# An antibody against a MoaD/ThiS family protein

How can an antibody grip a surface where oily side chains lie among charged ones and exposed backbone? Covering the oily groups is favorable, but polar groups stripped of water need new partners. This site on a MoaD/ThiS family protein from Methanotrichaceae poses that problem. The structures and binding effects here are all computed, and none comes from experiment.

Target sequence: MRALKIRIRADGLVTERTVDLDRDLTYDQLFMLLNINPETVVALLEGHPVPADDLVEAKDLEIVRVVSSG

Starting antibody Fv: VH: EVQLVESGGGLVQPGGSLRLSCAASGFTFSDYWMNWVRQAPGKGLEWVGEIQPKKLGGTTHYAESVKGRFTISRDDSKNSLYLQMNSLKTEDTAVYYCARTDVKIINNVIIPTGIGPWGQGTTVTVSS VL: DIVMTQTPLSLSVTPGQPASISCKSSQSLQDFFGINLLNWVLQKPGQSPQRLIYEASNRASGVPDRFSGSGSGTDFTLKISRVEAEDVGVYYCMQDLSPRTFGQGTKLEIK

This is the structural model for those sequences.
């Protein structure tokens, strides 16, 4: 078991969550677990976007909102 | 019954050091975020810092007023939380409380639900 | 740091009457999921602090239902529907969004 630290950056705010990973998840499955619409965000690993069907193997993750300003 | 007992307070000169301890019982100490919160005489509460469970990385966070001077640590085998205070100032005079962070878990997501229970506190006086 | 401002700083209430305490934050306490990370804590005379309310409106275990919390974003309120003698003490709001900060406290007294 490992913990995943998540920073969700939206609208100039950062929301932190910790997930206790008890099994392997893809990024799509992680978004479902967090109740996040995957069309509204992108996951960044060390600043780089990750494919939604990749397994989550990191300890730290950034999720950013993908919206146009306005 | 959850109990938190702080110790190690006392009188110390400015620039000195002091180490506080908090003995925990009645819960699985290693599963919880732990906090130090202080209260200067006649003043309100001030959060000092926190430490994560080691299984979640054991990361510490501090109030700006104590960064670089205070260090929080834990020893899960002794159910103990520690606060190492260096370069003490008269402004650090306070009652220091040990406190647990309660959490809720929803679909393996851990969400903090406030600080409590609290210990009885230990008094630190920084005076010439 | 997020600044938490309480009003009033002192409150004197006749037993059985309601009380209301305001807490305002310098920025929104609402997280990405719409949860307001605002807590209320009571410190009774000569005692350690105790939790009252978390997530702006949820009572902690053992807290009487005469205590209620409301508000969102930057404006929050703690209400006591009928003040009792045991409710005397200092009430603090605290934010849980970033490095935790407390309001200045509101001292509740019985008159």

Numbering is sequential along each chain rather than by an antibody scheme. In the starting model, heavy CDR-H3 pairs backbone to backbone with target Thr18 and Asp20, while light CDR-L1 covers target Ile8, Arg17 and Ile36. Each trial alters the baseline, the best design so far, and is compared with it.

## CDR-L1, CDR-H3 and their surroundings

What happens with heavy p.Ile111Leu / light p.Phe32Arg / light p.Phe33Leu? Predicted binding is weaker, so the starting design remains the baseline. There, both phenylalanines lie against target Ile8, Thr15 and Ile36, and heavy Ile111 rests on target Arg17. The variant sits differently, and none of its new residues holds a contact. Losing aromatic cover over a nonpolar patch is a plausible cause, though the substitutions cannot be separated.

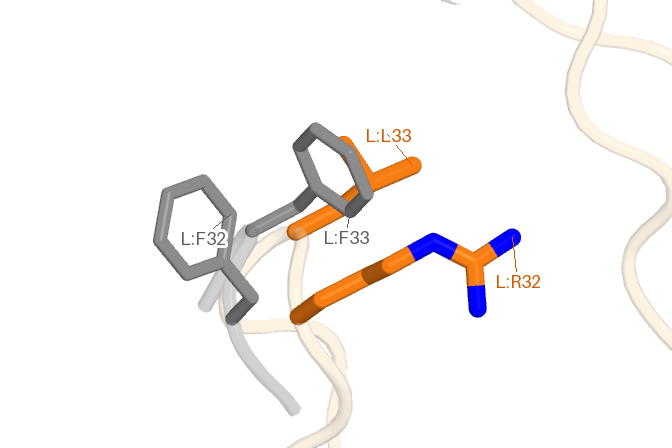
Light p.Phe32Arg / p.Phe33Leu, with the old binder laid onto the new pose, has old side chains in gray and new in orange; target residues, blue in other close-ups, are too distant to draw. In every panel, a dashed line is a polar contact in that particular model; only those that persist from model to model count as bonds in the text.

How does heavy p.Asn107Asp / light p.Ile35Met fare? It is predicted to impair binding severely. Heavy Asn107 lies against target Leu33, while light Ile35 only grazes target Arg17. The variant has no reliable placement, so any reason is an inference: aspartate keeps asparagine's shape but may put a costly charge beside a leucine.

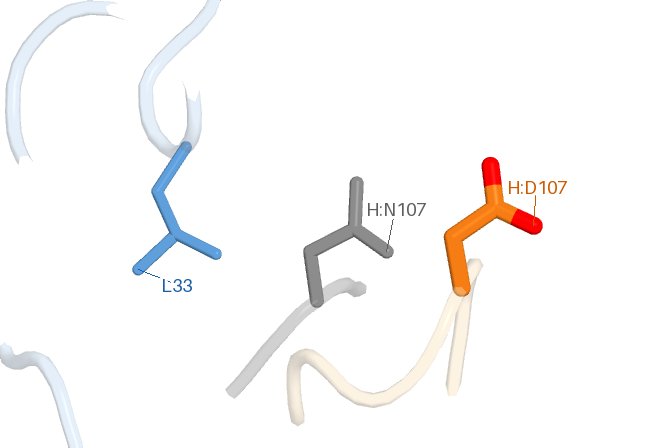
Heavy p.Asn107Asp is laid onto the earlier pose beside target Leu33.

What about heavy p.Ile110Tyr / light p.Asp31Tyr / light p.Leu97Asp? This trial is expected to reduce affinity greatly. In the baseline, heavy Ile110 pairs with the backbone of target Thr18, light Asp31 forms a salt bridge with target Arg17, and light Leu97 in CDR-L3 has no stable contact. No dependable complex emerges. Tyrosine cannot replace the lost charge, and the added rings may crowd the strand.

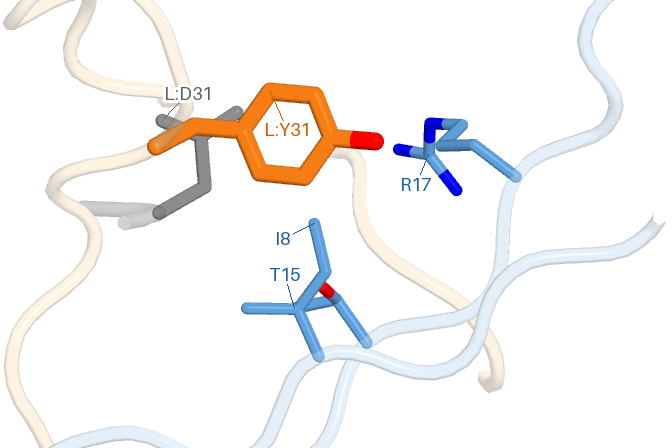
Light p.Asp31Tyr appears with target Ile8, Thr15 and Arg17.

What do the smaller side chains of heavy p.Trp33Thr / light p.Phe32Thr / light p.Leu97Val do? Together they are predicted to be strongly deleterious. Light Phe32 spans target Ile8, Ala10, Thr15, Ile36 and Arg65, whereas threonine there meets target Asp11 instead. Heavy position 33 in CDR-H1 loses a faint touch on target Thr18, and light position 97 stays unengaged. Heavy Val109 gains target Val19, but heavy Ile111 leaves target Arg17. Threonine is probably too small to cover the phenylalanine's patch.

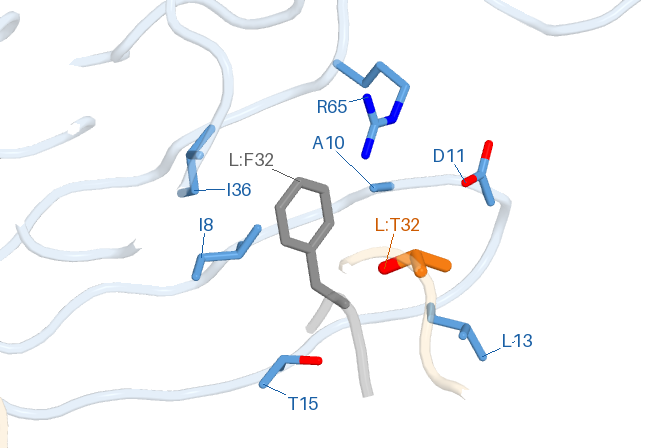
Light p.Phe32Thr is shown among target residues including Ile8, Ala10, Asp11 and Ile36.

Where does heavy p.Asn108His / heavy p.Ile111Glu / light p.Phe33Asp lead? Predicted binding is far weaker. Heavy Asn108 ordinarily hydrogen-bonds to target Asp20 and Asp22, and heavy Ile111 and light Phe33 both touch target Arg17. The variant cannot be placed with confidence. Acids might seem natural partners for arginine, but light Phe33 also covers target Ile8, Leu34 and Ile36, where a carboxylate would probably lose water without compensation.

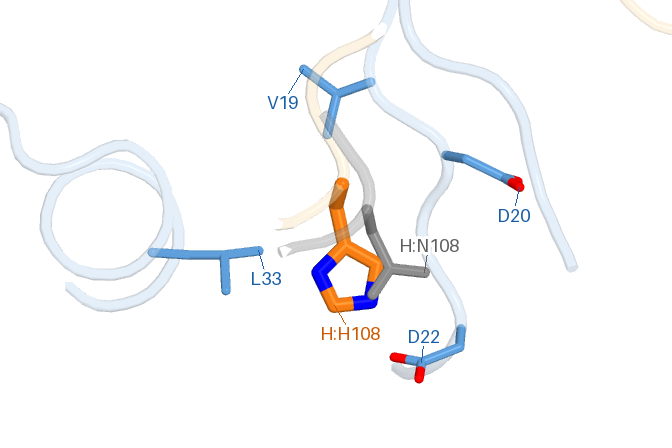
Heavy p.Asn108His appears with target Val19, Asp20, Asp22 and Leu33.

How does the site receive heavy p.Ile111Gln / light p.Asp31Thr / light p.Phe32Lys? A large loss of affinity is expected, and the bound arrangement becomes uncertain. The substitutions remove both a nonpolar neighbor and the charged partner of target Arg17. They also put lysine where a ring lay against target Ile8 and Arg65, which could add repulsion.

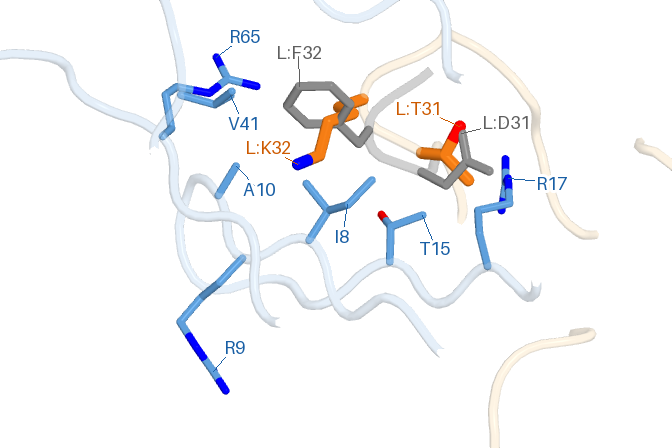
Light p.Phe32Lys / p.Asp31Thr is overlaid on the earlier pose, with target residues including Ile8, Thr15, Arg17 and Arg65.

What follows from heavy p.Thr59Gln / p.Asn107Phe / p.Asn108Val? The combination is predicted to impair binding greatly, and it yields no trustworthy structure. Heavy Thr59 in CDR-H2 has no lasting contact in this baseline, and phenylalanine at heavy 107 could in principle suit target Leu33. Valine, however, cannot reproduce the side-chain hydrogen bonding of heavy Asn108, and replacing both asparagines may reshape the loop's turn.

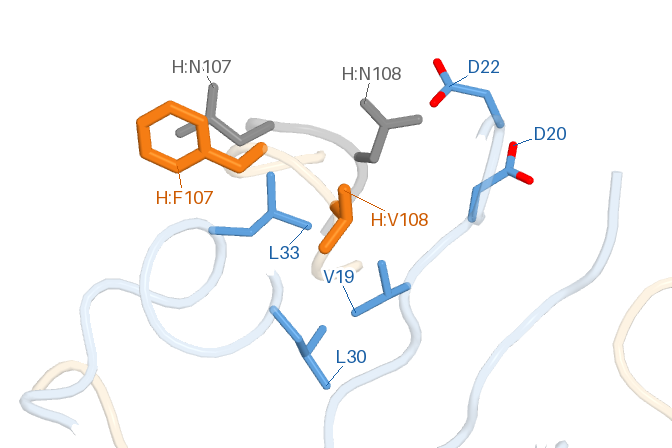
Heavy p.Asn108Val / p.Asn107Phe is laid onto the earlier pose near target Val19, Asp20, Asp22, Leu30 and Leu33.

What is the effect of heavy p.Ile110Val / light p.Asp31Thr? Predicted binding is much weaker, with no settled complex. Valine is only a carbon shorter than isoleucine and could still offer its backbone to target Thr18, whereas threonine cannot form the salt bridge to target Arg17. The lost charge is the likelier explanation, but this trial does not isolate it.

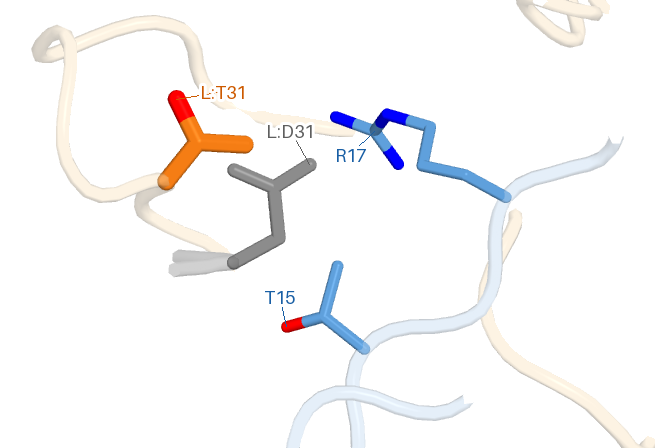
Light p.Asp31Thr is superimposed on the earlier pose with target Thr15 and Arg17.

And heavy p.Asp31Lys / p.Val109Tyr? This pair is predicted to be highly deleterious. Heavy Asp31, unlike its light-chain namesake, has no regular partner on the target. Heavy Val109 fits against target Arg17 and Leu34, where tyrosine may be too bulky, though the variant's position is too uncertain to confirm a clash.

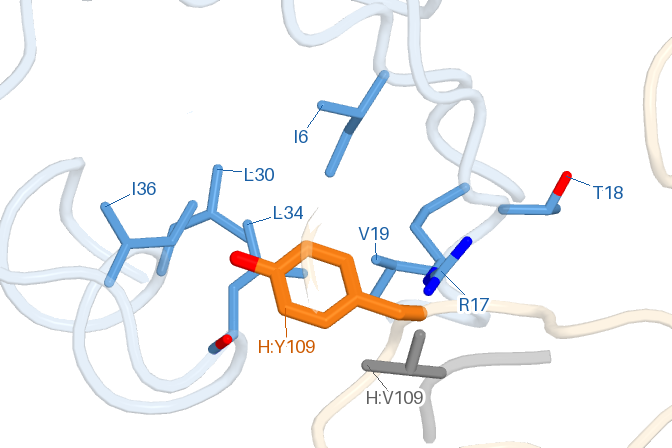
Heavy p.Val109Tyr is laid onto the earlier pose among target residues including Arg17, Val19 and Leu34.

## CDR-H2 and the rim

What comes of heavy p.Lys55Arg / light p.Ser98Thr? The pair is predicted to improve binding, and both substitutions enter the baseline. Heavy Lys55 only brushes target Ala3, but arginine forms a salt bridge with target Asp20, perhaps through its longer reach and broad charged tip. Light position 98 has no steady contact before or after. Elsewhere, heavy Val109 gains target Val19, while light Asp31, Phe32 and Phe33 give up interactions with target Thr15. The new bridge is an attractive explanation, although either substitution may contribute.

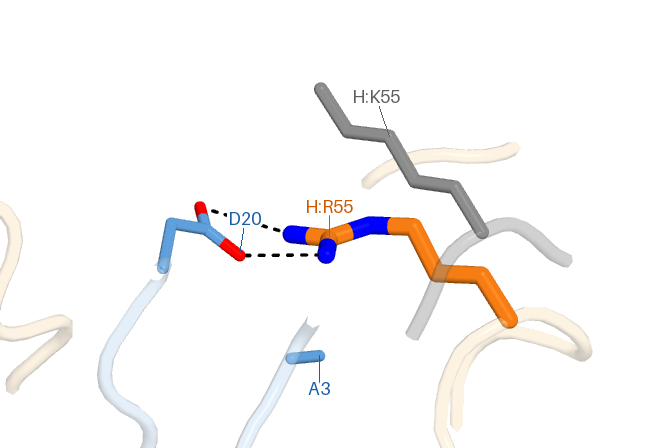
Heavy p.Lys55Arg appears with target Ala3 and Asp20.

How does heavy p.Gly58Ser / p.Asp102Glu / p.Ile106Leu compare? It is expected to enhance affinity, and all three substitutions are carried forward. None of these positions, the first in CDR-H2 and the others in CDR-H3, holds the target before or after, so their own contacts do not explain the gain. Heavy Trp33 now rests on target Thr18, heavy Gln52 hydrogen-bonds to target Glu16, and heavy Arg55 reaches target Ala3, while heavy Asn108 loses packing against target Asp20. The loops may have settled into a better fit.

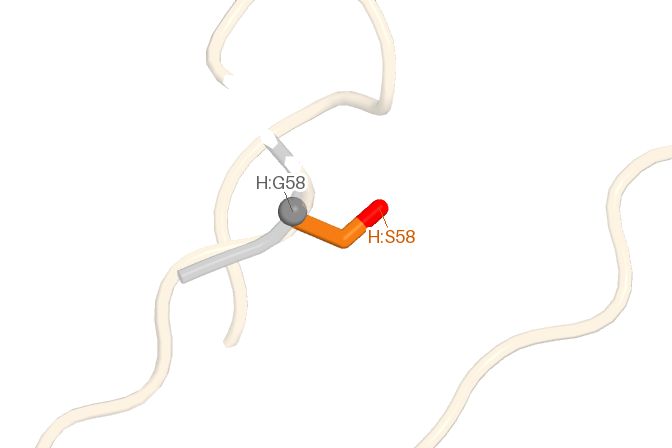
Heavy p.Gly58Ser is shown with no target residue near enough to draw.

## CDR-L1 and target Arg17

What does light p.Gln30Ile / p.Asp31Met do to this baseline? It is predicted to impair binding sharply. Light Gln30 scarcely reaches target Leu13, while light Asp31 still pairs with target Arg17. Methionine offers no charge, and the variant finds no convincing placement. Tyrosine, threonine and methionine at light 31 all accompany large predicted losses, which suggests that the acid matters, though it is never changed alone.

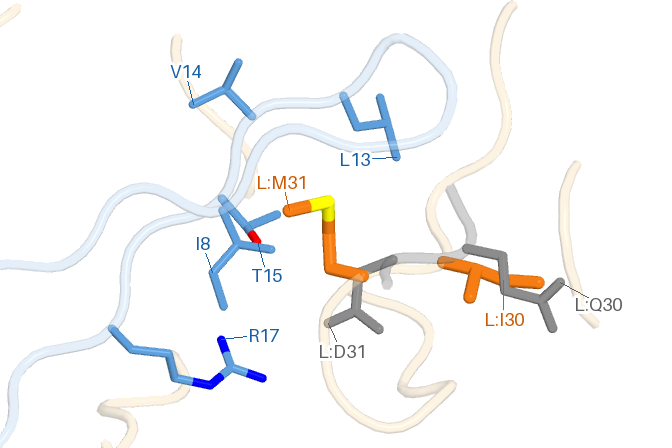
Light p.Asp31Met / p.Gln30Ile is overlaid on the earlier pose with target Ile8, Leu13, Val14, Thr15 and Arg17.

What would you expect from heavy p.Arg55Tyr / light p.Phe33Ile? Predicted binding is far weaker. The tyrosine lies against target Met1 and Ala3 but forfeits the bridge to target Asp20. Where light Phe33 covers target Ile8, Arg17 and Ile36, isoleucine merely skims target Arg17 and Leu34. Heavy Trp33 and Val109 also lose target Thr18 and Val19, respectively. A branched hydrophobic group seems a poor stand-in for the flat ring, though the missing bridge may matter as much.

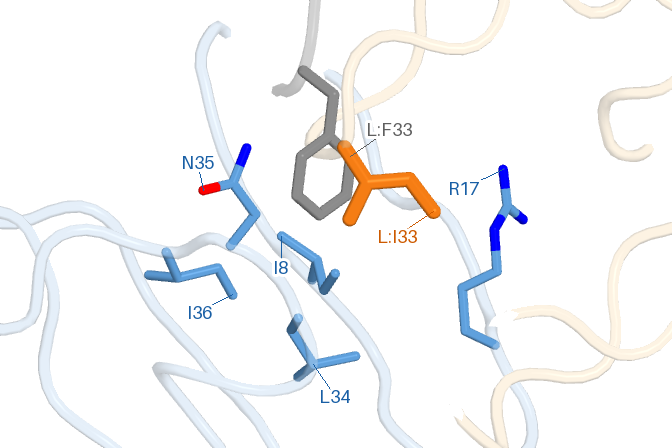
Light p.Phe33Ile appears with target Ile8, Arg17, Leu34, Asn35 and Ile36.

## CDR-H2 and target Lys5

How does heavy p.Leu56Gln / light p.Gln27Phe turn out? It is expected to reduce affinity substantially. In the current baseline, heavy Leu56 lies against target Lys5 and Thr18, and its backbone hydrogen-bonds to that lysine. Glutamine touches target Ala3 and Thr18 but lets the lysine go. Light position 27 moves from grazing target Gly12 and Leu13 to resting on target Asp11 and Leu13, yet heavy Trp33, heavy Arg55 and light Phe32 all shed packing. Contact gained at the edge apparently does not repay these losses.

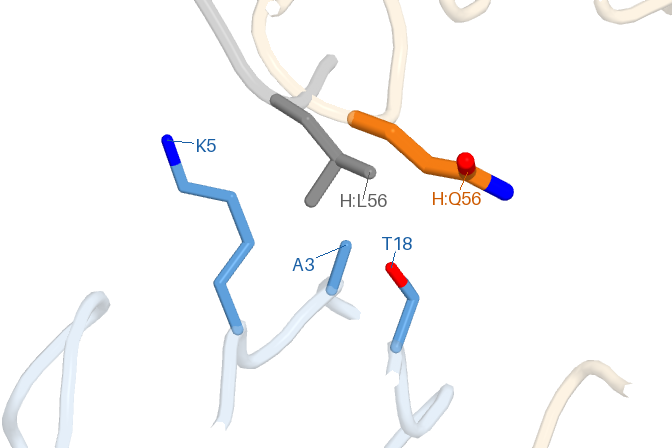
Heavy p.Leu56Gln is shown with target Ala3, Lys5 and Thr18.

What happens with heavy p.Leu56Tyr / heavy p.Thr59Val / light p.Leu97Ile? The set is predicted to be strongly deleterious. The tyrosine gains a hydrogen bond to target Asp20 but leaves target Lys5, and valine lacks the hydroxyl of heavy Thr59, which in this baseline bonds to that lysine. Light position 97 touches target Leu13 either way. Packing by heavy Arg55, Val109 and Ile111 also thins. Both replacements of heavy Leu56 give up target Lys5, a possible common cause.

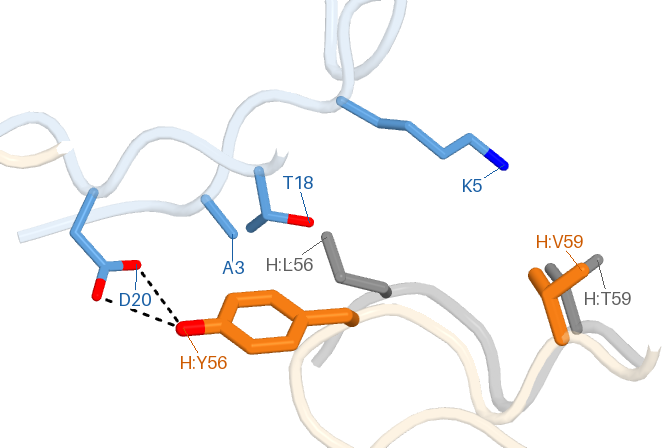
Heavy p.Leu56Tyr / p.Thr59Val appears with target Ala3, Lys5, Thr18 and Asp20.

## The whole interface

The best design carries heavy p.Lys55Arg / p.Gly58Ser / p.Asp102Glu / p.Ile106Leu and light p.Ser98Thr. Its modelled interface is confident, and its predicted binding is far stronger than the starting antibody's.

Final sequence: VH: EVQLVESGGGLVQPGGSLRLSCAASGFTFSDYWMNWVRQAPGKGLEWVGEIQPKRLGSTTHYAESVKGRFTISRDDSKNSLYLQMNSLKTEDTAVYYCARTEVKILNNVIIPTGIGPWGQGTTVTVSS VL: DIVMTQTPLSLSVTPGQPASISCKSSQSLQDFFGINLLNWVLQKPGQSPQRLIYEASNRASGVPDRFSGSGSGTDFTLKISRVEAEDVGVYYCMQDLTPRTFGQGTKLEIK

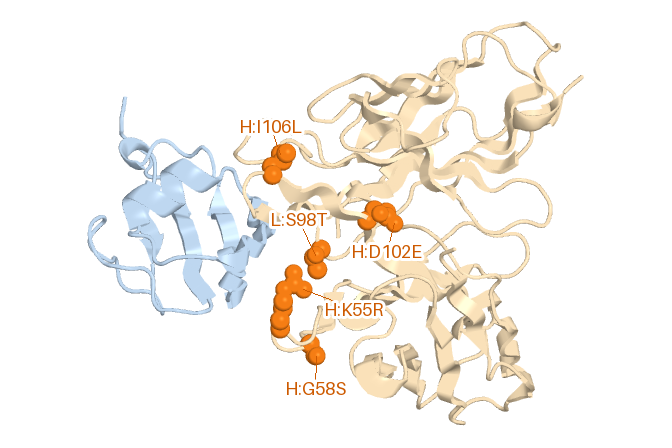
The final complex shows the target in pale blue and the binder in pale orange, with side chains that differ from the start as orange spheres.

So what does this target want? The predictions favor aromatic rings at light 32 and 33 over target Ile8 and Ile36, and an acid at light 31 facing target Arg17. In CDR-H3 they favor asparagine at heavy 108 and branched nonpolar residues at heavy 109 to 111, with the backbone paired to target Thr18 and Asp20. In CDR-H2 they favor arginine at heavy 55 for target Asp20, and leucine at heavy 56 with hydrogen-bonding side chains at heavy 52 and 59 around target Lys5. Heavy Trp33 and light Leu97 add nonpolar cover on target Thr18 and Leu13.

Because substitutions always come in groups, these preferences are inferences. The predictions argue against shrinking or charging the aromatic pair, removing either salt bridge, or crowding the paired strand with large rings. They favor keeping that core intact and exploring modest substitutions around it.